# A minibinder against a Streptomyces peptidoglycan-binding domain

Our target was a peptidoglycan-binding domain-containing protein from Streptomyces, or possibly just one domain of it.

Here is the target sequence: MPGEGEEEAVTLSLGSSGPEVRELQRRLEAVWAYHGRINGRFDEEVQEAVARYQSWRYVQDDPEGVYGPTTRRLLEENTPEV

And here is the starting design, a helical minibinder of 83 residues: HHNYSKKKKRLLKEFEKVLKYAEKAYKQAKKEGKDKKLVEMLENMIDGGKYKLNQLADLLSEKKIEALIKKLKSVIKEVRNSN

The predicted pose of the binder on its target:
């Protein structure tokens, strides 16, 4: 019997790349934390945008600038149409 | 770094005014117990809008500023109409 379709989300950080980073960039842009390119590269600009969002939402469970489970849950809840 | 165009100056002033209106709408929406997800989205846009106005104004085109104003007004309306 197939289990639940839930996958554990991958933590993203400086140096990460790929479609999940593009999705992150779109979500950060949607909450106006990110103004850079949607290019799938987690660079310093993305790291700063994650840190800004964490500061605005009082995220303390994830390291600063690291897109961990708490930050992801909040950002996905705030950007349902992405 | 020189002067923004006359139109860009007007648009930035309008954006700032809409952000102040958004702050008032946010406070009222919290007091009224409006939909938490929408209220938090508005809070994000207030914080993000201040960042854009204060740090990124030189990089924003007139067309981009118009789009930001339109989006912020739309979210304010959605918050006011929720619940």
């Amino acid at each position: 019997m197939p289990g639940e379709g839930e996958e554990e989300a991958v933590t993203l950080s400086l140096g990460s790349s790929g479609p999940e980073v593009r999705e992150l960039q779109r979500r950060l842009e949607a909450v106006w934390a990110y103004h850079g390119r949607i290019n799938g590269r987690f660079d310093e600009e993305v790291q700063e945008a994650v840190a800004r969002y964490q500061s605005w939402r009082y995220v303390q469970d994830d390291p600063e600038g690291v897109y961990g489970p708490t930050t992801r849950r909040l950002l996905e809840e705030n950007t349902p149409e992405v | 770094h020189h002067n923004y165009s006359k139109k860009k100056k007007r648009l930035l002033k309008e954006f700032e005014k809409v952000l102040k209106y958004a702050e008032k709408a946010y406070k009222q929406a919290k007091k009224e117990g409006k939909d938490k997800k929408l209220v938090e989205m508005l809070e994000n846009m207030i914080d993000g809008g201040k960042y854009k106005l204060n740090q990124l104004a030189d990089l924003l085109s007139e067309k981009k500023i118009e789009a930001l104003i339109k989006k912020l007004k739309s979210v304010i309306k959605e918050v006011r109409n929720s619940n």

The site on the target included Trp32 and His35 in a loop, along with Val31, Arg52, Trp56, Arg57 and Asn78 in helices. The binder faced it mainly with its second helix. Keep in mind that every structure and outcome here was computed, and none was measured.

## The edge at target Arg57

We begin with Glu40Lys, in the binder's second helix, where the glutamate only grazed target Arg57 and Asn78. With this change, the binder likely ranked below the starting design, which remained the current lead. The lysine could not be placed reliably, but a positive charge beside an arginine may have been unwelcome.

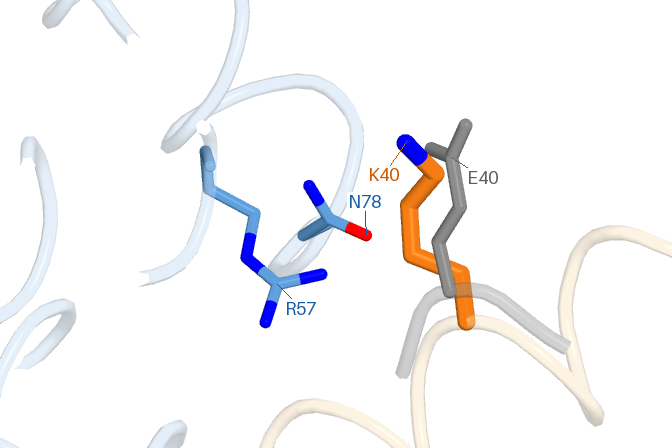
Glu40Lys is shown with the old side chain in gray, the new one in orange, and target Arg57 and Asn78 in blue. Each close-up shows one of several predicted models, with close polar atoms joined by dashes; the text counts only contacts that most of the models share.

## Around target Trp32

The second trial, Lys52Ile, replaced a binder lysine that lay against target Trp32. The predicted effect was weaker binding. No dependable pose emerged, though a short, branched side chain might follow an indole ring less well than a long, flexible lysine.

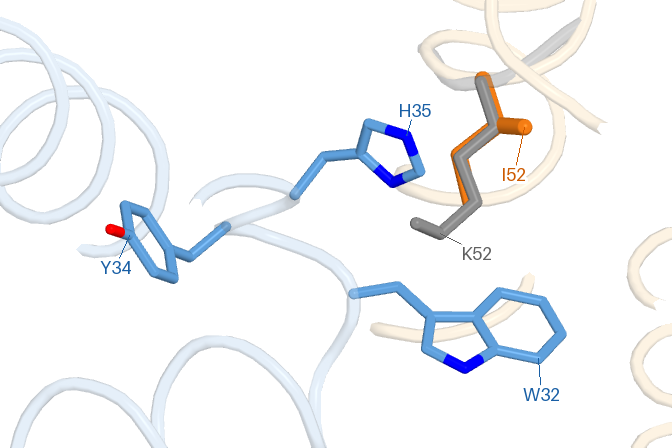
The Lys52Ile variant is laid onto the earlier pose, beside target Trp32, Tyr34 and His35.

From the binder's third helix, Leu68 touched that same tryptophan, and the next change was Leu68Ile. According to the prediction, this variant bound worse than the current lead. Its contacts were uncertain. Since the two residues are isomers, shape probably mattered here beyond hydrophobicity.

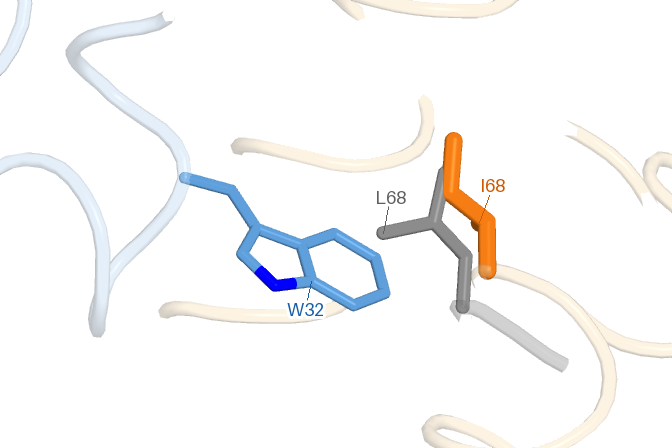
Leu68Ile is shown beside target Trp32.

## Along target Arg52, Trp56 and Arg57

Now consider binder Tyr51, which both rested on target Arg52 and hydrogen-bonded to it. Tyr51Gly removed the side chain altogether, and the predicted interaction suffered. There was no trustworthy pose to inspect, but glycine offers almost no packing surface and tends to destabilize helices.

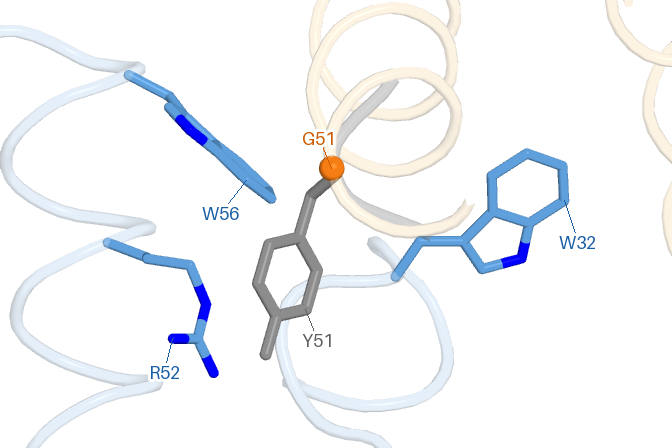
The Tyr51Gly variant is laid onto the earlier pose, near target Trp32, Arg52 and Trp56.

Tyr51Phe removed the hydroxyl from the same tyrosine. With it, the binder likely ranked above the current lead, and the change was carried forward. The hydrogen bond was gone, and the ring packed against target Arg52 and Trp56. I would infer that the ring was the useful part, as aromatic faces pair well with arginine.

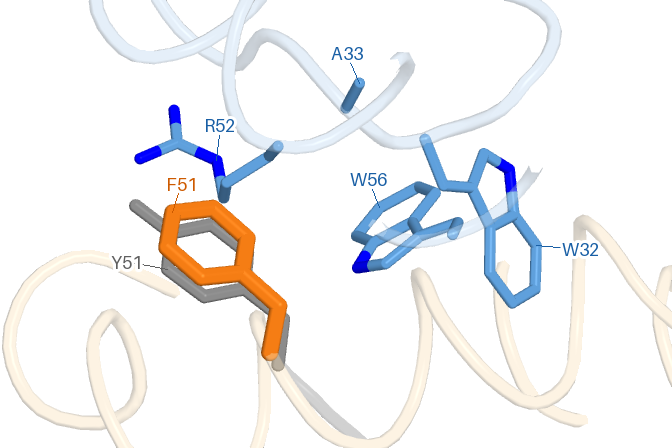
Tyr51Phe is shown with target Trp32, Ala33, Arg52 and Trp56.

One helical turn away came Asp47Gln. The binder's aspartate had touched target Trp56 and formed a salt bridge with target Arg57. The predicted effect was stronger binding, so this variant became the current lead. Glutamine kept the tryptophan contact and gave up the bridge, while binder Glu40 gained one to the same arginine. Perhaps a neutral amide suited the indole better, with another acid available to pair with the charge.

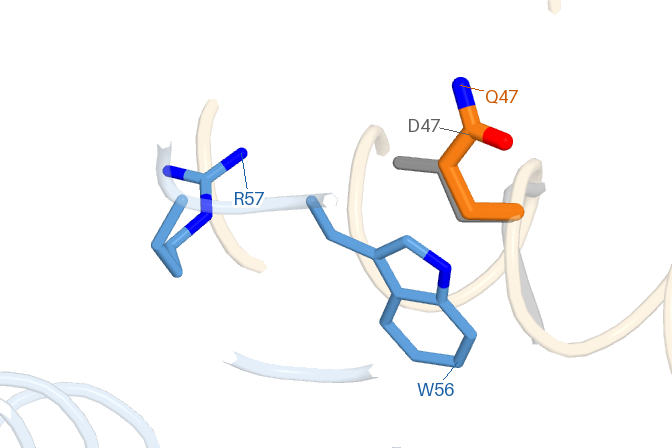
Asp47Gln is shown with target Trp56 and Arg57.

## Between the target's loop and helices

Gly48Ile added a side chain where the binder had only brushed target Trp32 and Trp56. According to the prediction, the variant bound about as well as the current lead, and glycine stayed. The isoleucine met target Trp32 and His35, but the binder sat differently, so we cannot read this as simply filling a gap.

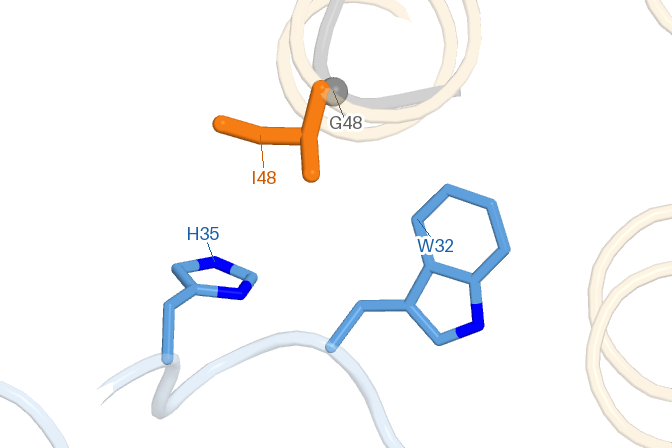
Gly48Ile is shown near target Trp32 and His35, with the old binder laid onto the new pose.

Next was Asn44Tyr. The binder's asparagine had touched target Val31 and hydrogen-bonded to target Arg57 and Asn78. The modelled interaction suffered. In an altered pose, the tyrosine hydrogen-bonded to target His35 and leaned on target Arg52 and Trp56. The large ring probably could not stand in for a compact amide among the original partners.

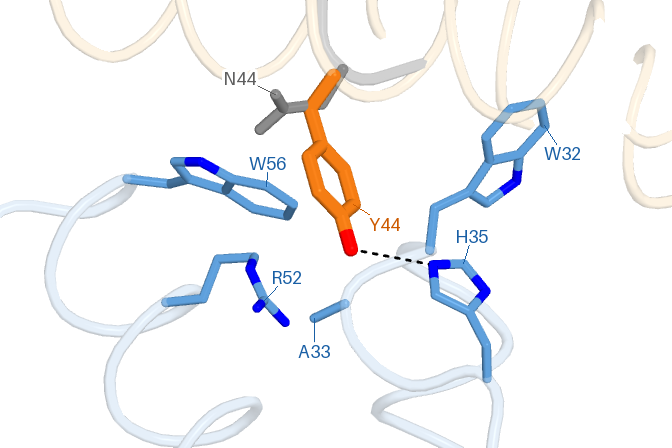
Asn44Tyr is shown near target Trp32, His35, Arg52 and Trp56, with the old binder laid onto the new pose.

## Target Trp32 and the two arginines

Leu68Tyr brings us back to the binder's third-helix leucine against target Trp32. With tyrosine there, the binder likely ranked far below the current lead. No reliable pose was found. Taken with the isoleucine result, this suggested a space suited to leucine's particular size and shape.

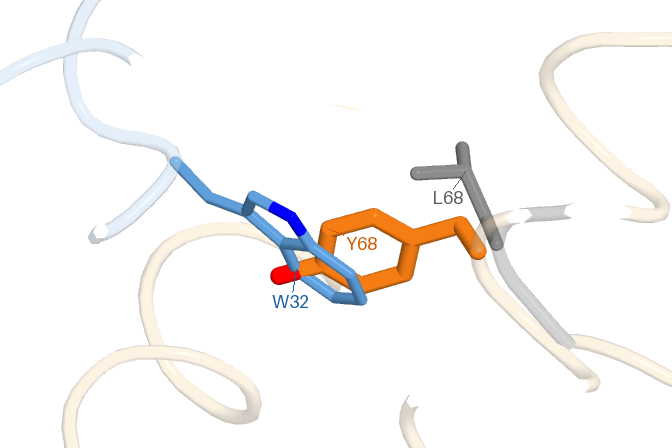
The Leu68Tyr variant is laid onto the earlier pose, beside target Trp32.

Glu40Asp shortened a binder glutamate that by now lay along target Arg57 in a salt bridge, hydrogen-bonded to target Asn78, and sat near the like charge of target Glu77. Predicted binding was neither clearly stronger nor weaker, and glutamate stayed. Aspartate kept the packing and the bridge, while losing both the hydrogen bond and the close approach to the target's acid. Those effects may have cancelled.

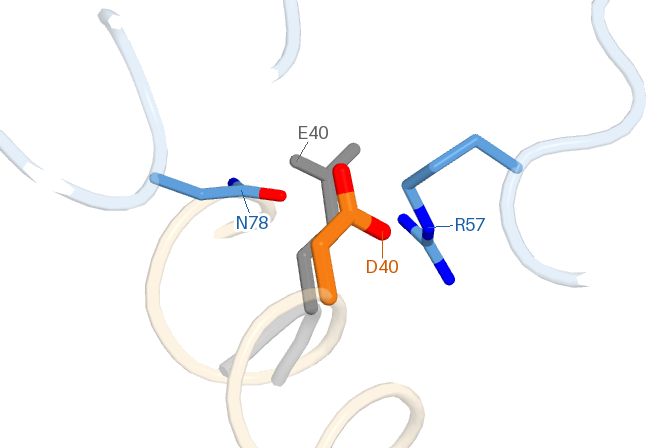
Glu40Asp is shown with target Arg57 and Asn78.

Phe51Asp put an acid where the binder's ring had rested on target Arg52. According to the prediction, this variant bound far worse than the current lead. Notice that the aspartate did form a salt bridge with that arginine. Apparently, pairing the charges could not repay the loss of a broad aromatic surface.

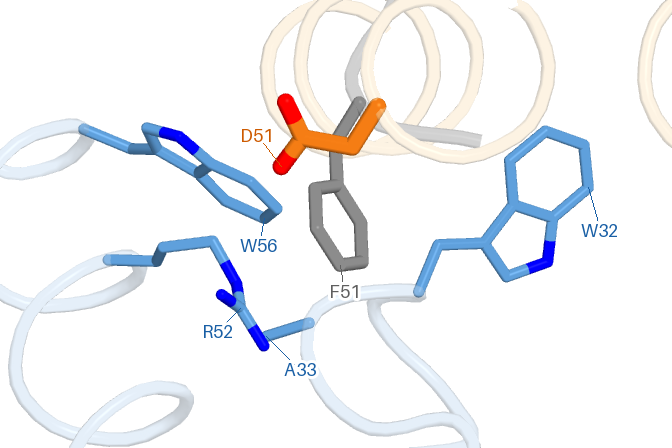
Phe51Asp is shown with target Trp32, Ala33, Arg52 and Trp56.

## The loop at target His35 and Trp32

Farther along the binder's second helix, Leu56Ile changed a residue that contacted target His35. The predicted interaction benefited, and the change was kept. Isoleucine still touched the histidine, and binder Leu59 now joined it. The different branching may have let this end of the helix settle more snugly against the loop.

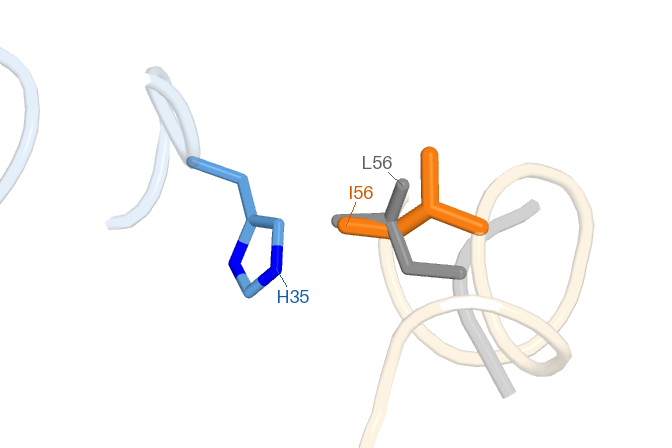
Leu56Ile is shown beside target His35.

Met45Phe replaced a binder methionine lying against target Trp32. With it, the binder likely ranked above the current lead, and this variant took over. Phenylalanine retained the tryptophan contact, and binder Asn44 gained packing against target Trp56. A rigid aromatic ring plausibly made a better partner for the indole than a flexible chain did.

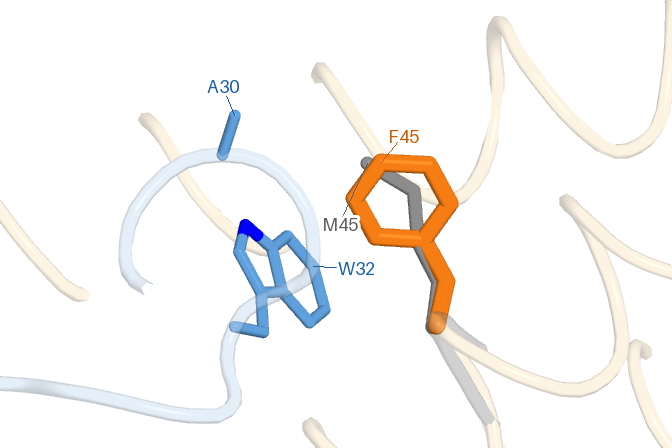
Met45Phe is shown with target Ala30 and Trp32.

Lys52Leu returned to the binder's lysine on target Trp32, this time with a helix-friendly hydrophobic residue. The computed effect was much weaker binding, and the pose was unresolved. That made isoleucine's branching an incomplete explanation for the earlier result, since both replacements lacked lysine's reach and charge.

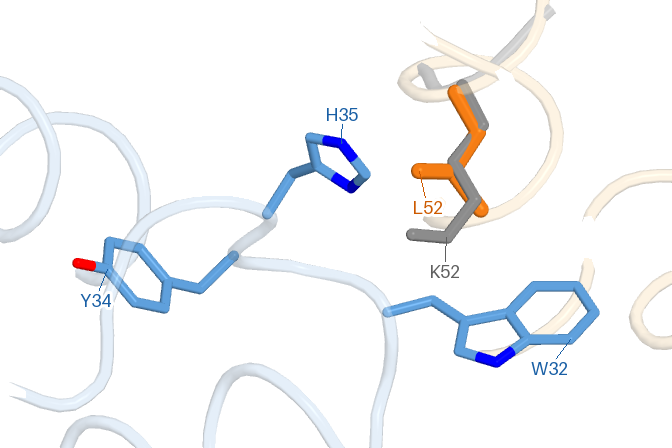
The Lys52Leu variant is laid onto the earlier pose, beside target Trp32, Tyr34 and His35.

## Across the site, from target Arg57 to Trp32

Glu40Trp put an indole in place of the binder acid that engaged target Arg57 and Asn78. According to the prediction, the variant bound worse than the current lead. Tryptophan still touched the arginine, but the glutamate's salt bridge and hydrogen bond were gone. Binder Glu43 also lost its bridge to that arginine, and binder Asn44 lost its contacts with target Trp56 and Arg57. New contacts from binder Asn44 and Phe45 to target Val31 apparently did not make up for the disrupted polar network.

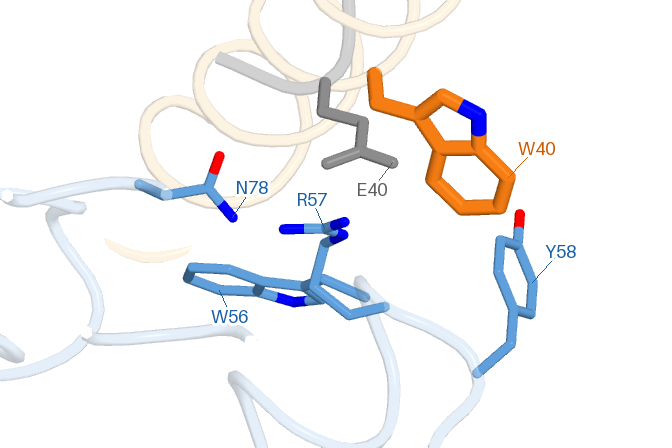
Glu40Trp is shown with target Trp56, Arg57, Tyr58 and Asn78.

Lys52Met exchanged the binder's lysine against target Trp32 for an uncharged chain of similar shape. The predicted interaction suffered greatly. Without a credible pose, the contacts could not tell us why. Still, all three hydrophobic replacements had lost ground, which pointed to a role for the charged amine, perhaps a cation–π interaction with the indole.

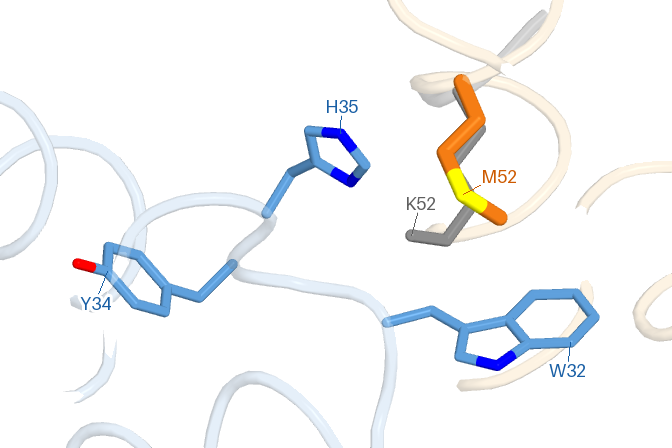
The Lys52Met variant is laid onto the earlier pose, beside target Trp32, Tyr34 and His35.

## The interface as a whole

The best design overall carried Met45Phe/Asp47Gln/Tyr51Phe/Leu56Ile, all in the second helix. It was predicted to bind far better than the start, with a confidently modelled interface.

Here is its sequence: HHNYSKKKKRLLKEFEKVLKYAEKAYKQAKKEGKDKKLVEMLENFIQGGKFKLNQIADLLSEKKIEALIKKLKSVIKEVRNSN

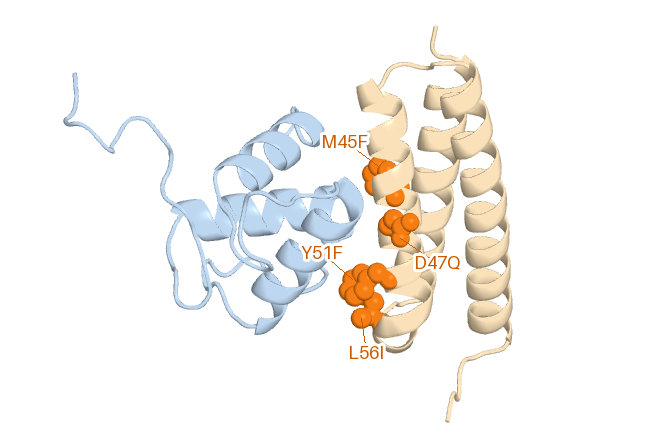
The final complex is shown with the target in pale blue, the binder in pale orange, and side chains that differ from the start as orange spheres.

So what did this target want from a binder? The predictions favored surrounding target Trp32 with an aromatic ring at binder position 45, lysine at 52 and leucine at 68. Binder Phe15 and Lys71 also touched that tryptophan, though neither was varied. Against target His35, they favored isoleucine at binder position 56, with Leu59 alongside.

Along the target's helices, the predictions favored phenylalanine at binder position 51 against target Arg52, and a neutral glutamine at 47 against target Trp56. Around target Arg57 and Asn78, they favored a polar cluster on the binder: asparagine at 44 and either acid at 40, accompanied by the untested Glu43.

The binder changes to avoid, by these predictions, were hydrophobic substitutes for Lys52, different branching or more bulk at 68, loss of the ring at 51, a bulky ring at 44, and loss of the negative charge at 40.